Mutational analysis of a minibinder against a Caenorhabditis SAM domain-containing protein

The target, a SAM domain-containing protein from Caenorhabditis, has the sequence MDQPQLHKPREPLKVGPRGGKVYTPPGKGMDIRKWNKEDVDMWMTCFLRPDMYPNTYLATTKQQIDGETLYWMVKEPQKDIHQVLQIPFLSYRVMMRNAAAVINKHTEVTFQKNWAKFRARRNRST

The starting binder, of 64 residues, has the sequence MEDAVEYFLDLKSEEERRTFRRFIDRYAEEYLGPAEVDEDSPFGRGLRRLRRLMAEDDRREREQ

The two are predicted to dock like this:
């Protein structure tokens, strides 16, 4: 066995008051741009079993899909990229919605942190 | 996000409003710069509303 098999996905994390499910790789935060290739593969297993879609994982490996690339796939979607990656279209749409939700949550969290710092500095002024 | 809107609406000085505007603009450049704001999220809609309120306030200052 030349590479460790991807771990089974954990229960999805619920984010937000509506109980929406957002998947992140084990032990990783929501800054998608910091996910490496292995992290993206682990995240993909939440949607596509490797034993059912081996050509997808070969394609994403050939295209070197890491977190930075996934981020840009969400922010600047390209036509037919799901065909290049051999991802079923409906699965691809679900995956892109989930990645967008991760990005949005990370943006919200970082805003709250920066907002708290801004408020602390301003509250010390008379 | 609603907390930030209420804070902005309560600011009394032009210096404070300018400082707040710089904070929002810098945040948006760092975290939103390569892509458009996602209007389908509650946070994105709130941020767009806040930026609109700030732009309206800036126009009022120039008209005086």

The site centres on a helical stretch of the target that presents the aromatic residues F111, W115 and F118, flanked by the polar N104, T107, N114 and R119. The binder meets it with three helices and a loop. All structures and binding changes described here are computed, and none is measured. Each mutant is compared with the baseline, the best design up to that point.

The first mutation, D25E, lengthens an acidic side chain in the binder's second helix that has no stable contact with the target. The D25E variant is predicted to bind better. E25 makes no lasting contact either, but the pose shifts: binder Y27 trades its hydrogen bond to the backbone of target T107 for one to N114, and binder E30 gains hydrogen bonds to Y71 and K75. The benefit therefore seems indirect. D25E enters the baseline.

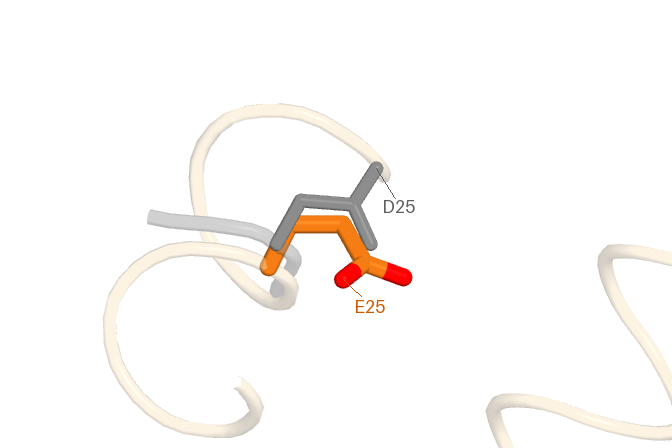
D25E, with no target residue near enough to draw; close-ups show the old side chain in gray, the new one in orange and target residues in blue. Only one of the repeated predictions is pictured each time, with dashes for its possible hydrogen bonds; the description keeps to bonds found in a majority of the models.

F20Y adds a hydroxyl to a second-helix ring that rests against target W115 and F118. Introducing it into the binder sharply lowers the predicted affinity, and no reliable pose emerges. This hydrophobic spot probably demands a close fit and offers the hydroxyl no partner.

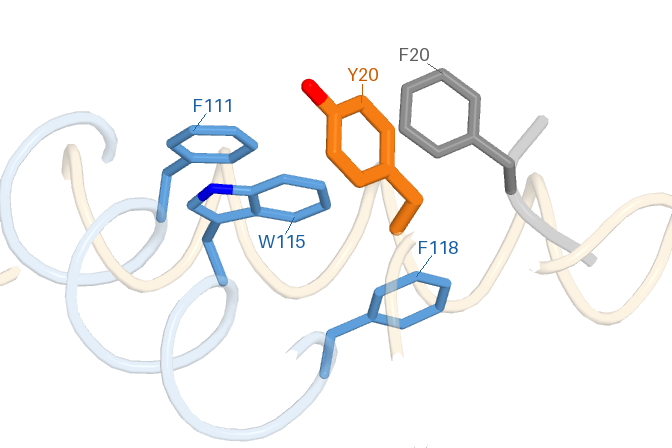
F20Y with target F111, W115 and F118.

A4E replaces a first-helix alanine that lies against target W115. Given this mutation, predicted binding drops steeply, and the binder's placement becomes uncertain. The space beside the tryptophan likely suits a small side chain, whereas glutamate brings both bulk and charge.

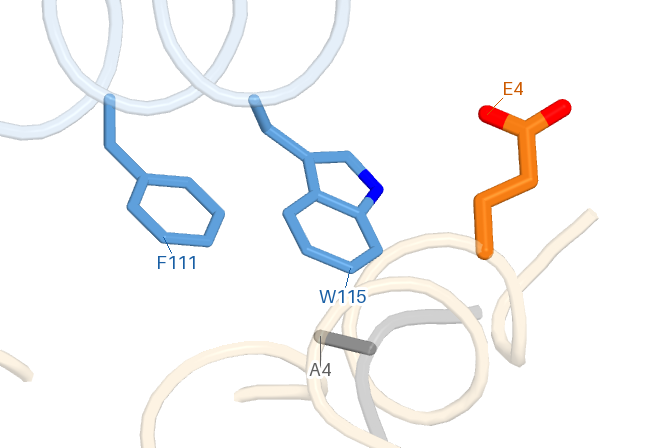
A4E with target F111 and W115.

A55E alters a third-helix position with no persistent target contact. For A55E, predicted binding is higher. The glutamate also stays off the interface, so the contacts do not explain the gain. It joins D25E in the baseline.

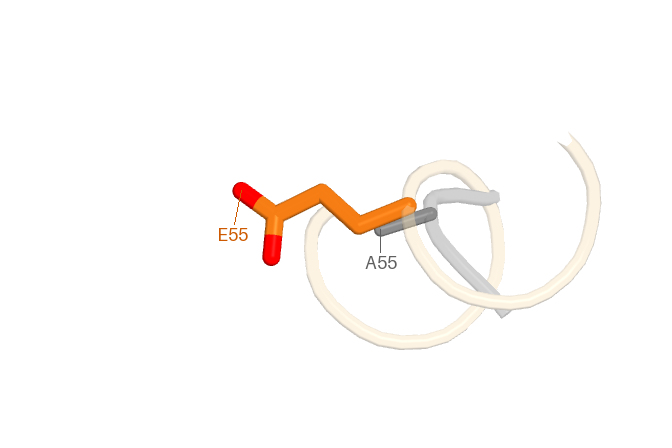
A55E, with no target residue near enough to draw.

P34G removes a loop proline that, in the baseline, has no steady hold on the target. Once it is introduced, the modelled interaction stays about the same. G34 grazes target K75, binder E30 forms a salt bridge with that lysine, and binder E36 settles against A100. Meanwhile binder E29 and L32 release K75, and L32 leaves A100. These exchanges appear to cancel, and the baseline is unchanged.

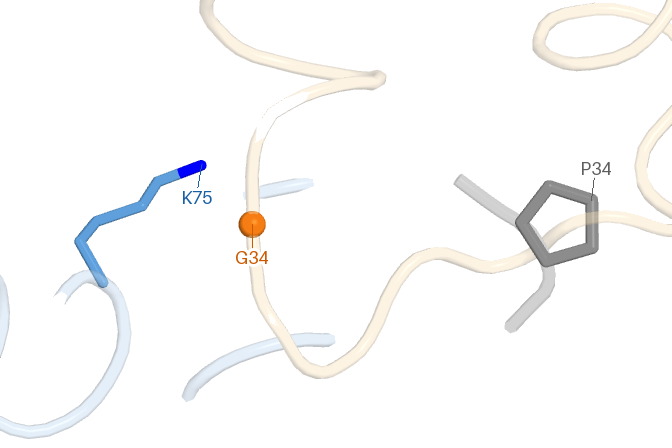
P34G with target K75.

Y31W/D38M/F43M changes a second-helix tyrosine lying on target N104 and T107, a loop aspartate paired with R97, and a third-helix phenylalanine lying on E108 and F111. This variant is predicted to bind far worse and has no dependable pose. A bulkier ring, a lost charge pair and a lost aromatic contact could each contribute, but their effects cannot be separated.

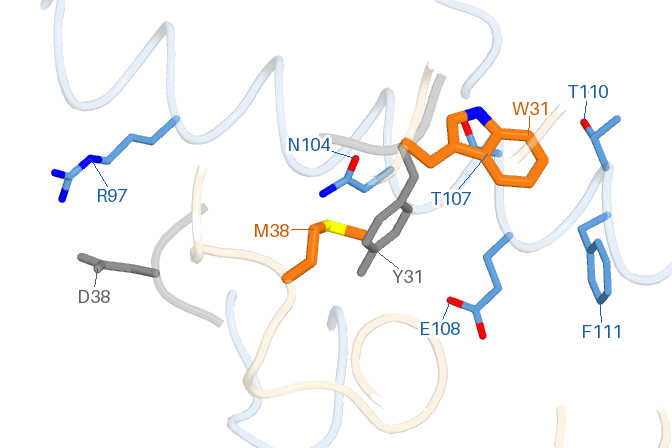
Y31W and D38M with target R97, N104, T107, E108, T110 and F111.

F23G removes a second-helix side chain nestled among target F111, N114, W115 and F118. Introducing it greatly lowers the computed affinity, leaving the pose unresolved. Losing the ring presumably empties the centre of the aromatic cluster, and glycine may also loosen the helix.

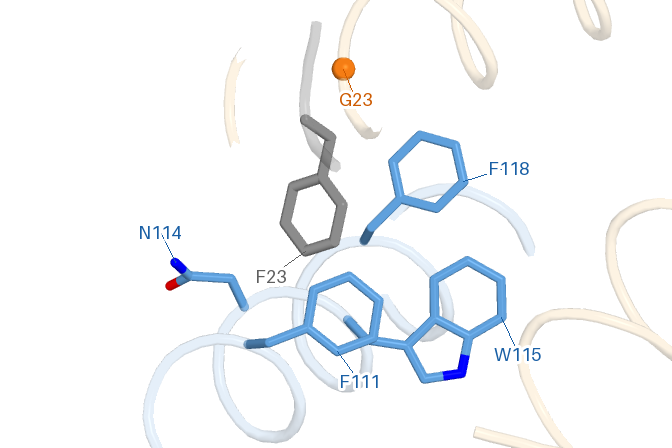
F23G with target F111, N114, W115 and F118.

Y7D/F20M/D38Q replaces the first-helix tyrosine that covers target W115, F118 and R119, together with F20, here against W115, and the aspartate paired with R97. Given these mutations, predicted binding drops heavily. D7 touches W115 and forms a salt bridge with R119 but misses F118. M20 contacts W115 and F118, Q38 lies against R97 without a charge pair, and binder L32 loses K75. The new salt bridge apparently cannot offset the loss of two rings and the old bridge, although no single mutation can be blamed.

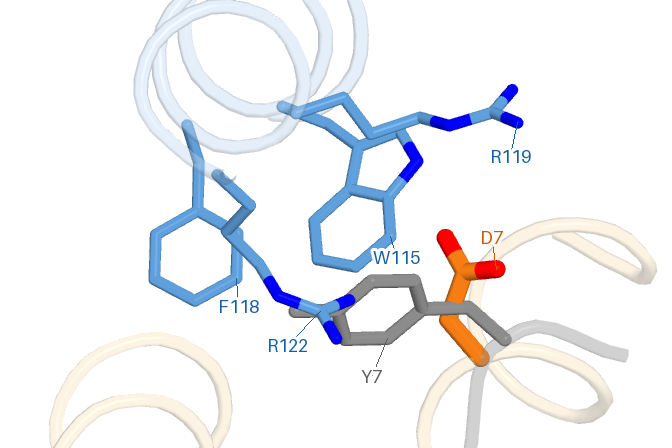
Y7D with target W115, F118, R119 and R122.

P34G/D38P/G46L combines the earlier loop mutation with changes to the aspartate paired with target R97 and to a third-helix glycine that, like P34, lacks a stable contact. For this mutant, predicted binding is higher. The pose shifts, with P38 resting on target N104, L46 brushing F111 and binder F43 reaching T107. The exchanges around K75 and A100 seen with P34G recur. Since P34G alone is neutral, the gain probably requires D38P, G46L or both: proline may fix the loop's shape, and leucine favors a helix more than glycine does. All three are carried into the baseline.

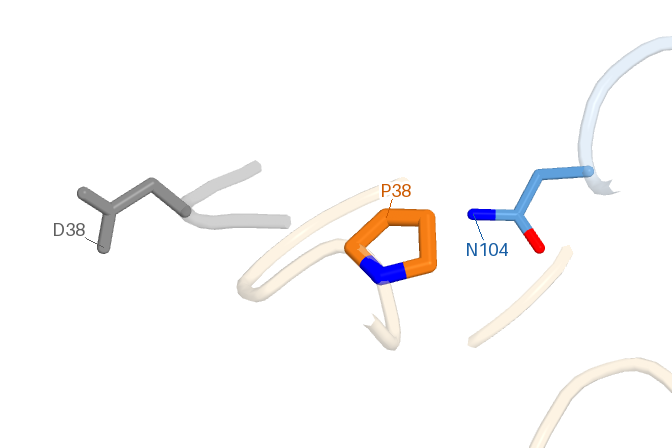
D38P with target N104.

F23P puts proline in place of the ring held among target F111, N114, W115 and F118. Once it is introduced, the predicted interaction weakens drastically, with no trustworthy pose. Proline cannot supply the broad aromatic face and is also likely to distort the helix.

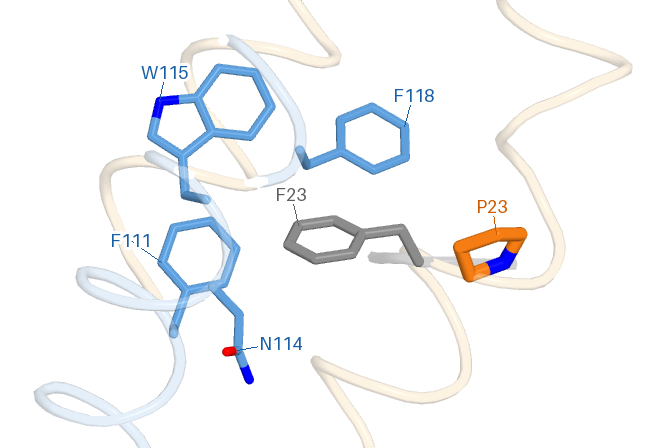
F23P with target F111, N114, W115 and F118.

Y27F removes the hydroxyl from a second-helix tyrosine that lies across target T107, T110 and F111 and hydrogen-bonds to N114. The variant is predicted to bind much worse. F27 keeps the packing, but the bond to N114 disappears and the pose shifts. Binder E30 loses its hydrogen bonds to Y71 and K75, and binder D3 no longer packs against W115. The hydroxyl thus seems to hold the helix in register.

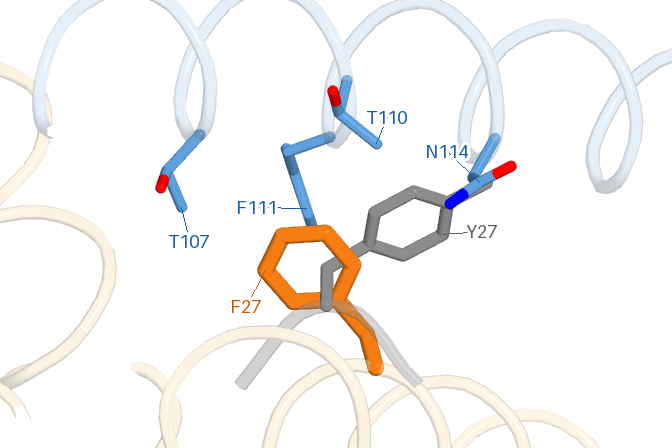
Y27F with target T107, T110, F111 and N114.

M1K changes the binder's N-terminal residue, which contacts target F111 and Q112. Introducing it lowers the expected affinity severely, and the complex cannot be modelled with confidence. Lysine is similar in length, but its charged tip may be a poor substitute for methionine's nonpolar one beside F111.

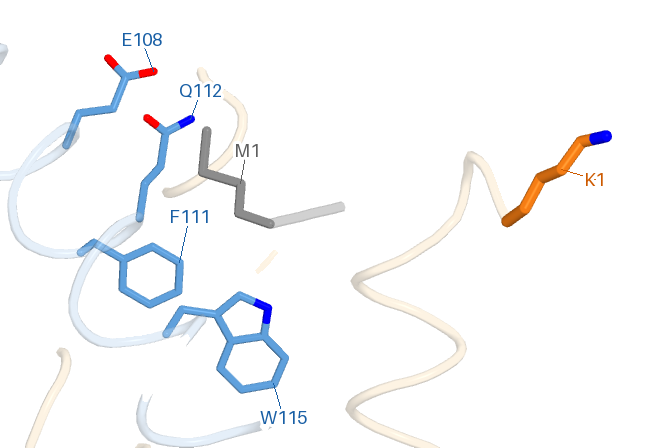
M1K with target E108, F111, Q112 and W115.

Y7R/G34A/E36R alters the tyrosine now against target W115, F118 and R122, the loop glycine skimming K75, and the loop glutamate that touches A100 and bonds through its backbone to N104. Given these mutations, predicted binding falls a long way, and no clear pose remains. Losing the ring and adding positive charge near the target's arginines are plausible causes, though the loop changes may matter as much.

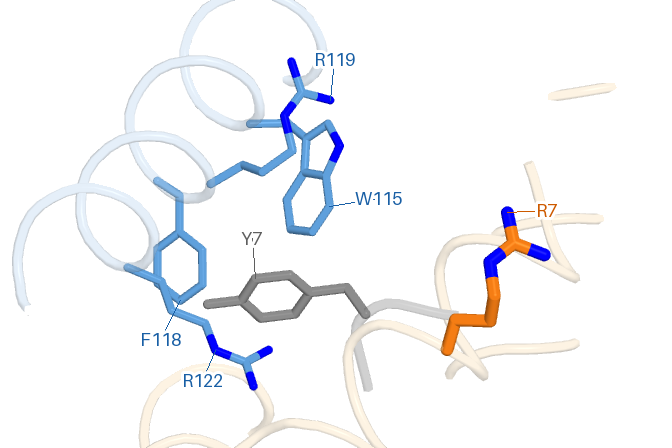
Y7R with target W115, F118, R119 and R122.

F23N places a small amide where the ring contacts target F111, N114, W115 and F118. For F23N, computed binding is far lower and the pose is indeterminate. Asparagine is probably too short and polar to stand in for the ring, even with N114 nearby.

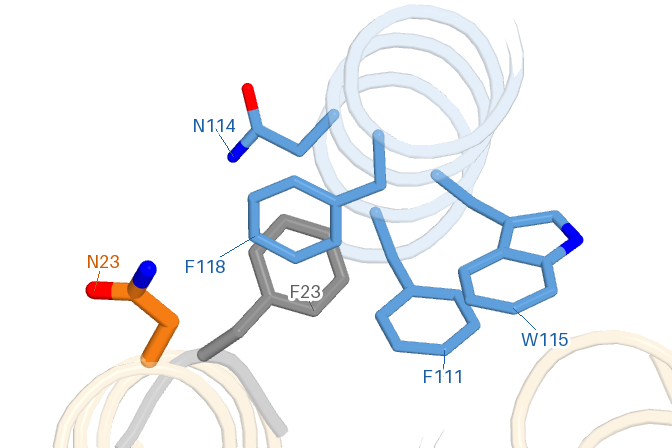
F23N with target F111, N114, W115 and F118.

F23M exchanges the same ring, within the same cluster, for a flexible hydrophobic chain. Once it is introduced, the modelled interaction weakens greatly, again without a settled pose. Taken with glycine, proline and asparagine, this suggests that hydrophobicity alone is insufficient and that the position needs a flat, rigid ring.

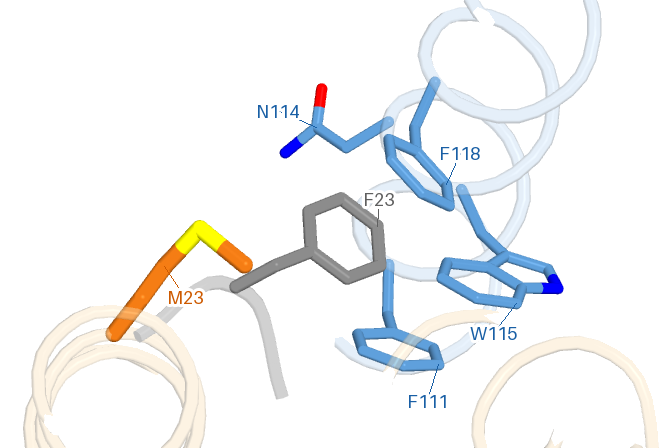
F23M with target F111, N114, W115 and F118.

D3E/A4V/L46I changes a first-helix aspartate that packs and hydrogen-bonds with target W115 and pairs with R119, the alanine beside W115, and the leucine brushing F111. This variant is predicted to bind worse. E3 keeps both polar interactions but loses the packing, V4 adds contact with F111, and I46 has no lasting contact. Extra bulk near W115 or the weaker helix preference of valine and isoleucine may be responsible, but neither is isolated. The baseline stands.

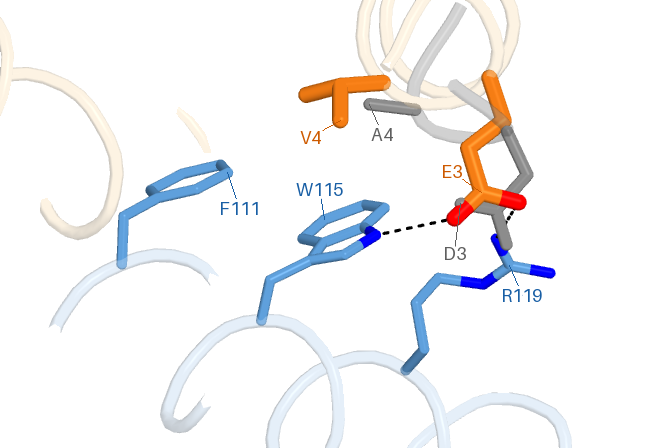
D3E and A4V with target F111, W115 and R119.

The best design overall is D25E/P34G/D38P/G46L/A55E, which has a confidently modelled interface and is predicted to bind far better than the start. Its sequence is MEDAVEYFLDLKSEEERRTFRRFIERYAEEYLGGAEVPEDSPFGRLLRRLRRLMEEDDRREREQ

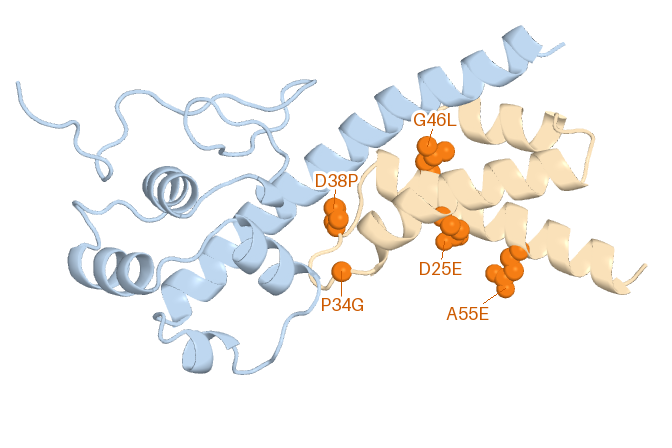
The final complex, with the target in pale blue, the binder in pale orange and side chains that differ from the start as orange spheres.

The predictions favor a binder that meets target F111, W115 and F118 with closely fitted nonpolar side chains: phenylalanine at binder positions 20 and 23, a small residue at 4 and methionine at 1. Position 27 needs tyrosine, whose hydroxyl reaches target N114. Binder Y7, Y31 and F43 extend the packing, though they are changed only in combination, so their individual importance is less certain. At the rim, binder D3 and E30 complement target R119 and K75. The predictions argue against charge at positions 1 and 4, a hydroxyl at 20 and non-aromatic residues at 23. The predicted gains come from leaving this core intact and adjusting the loop and helix positions outside it.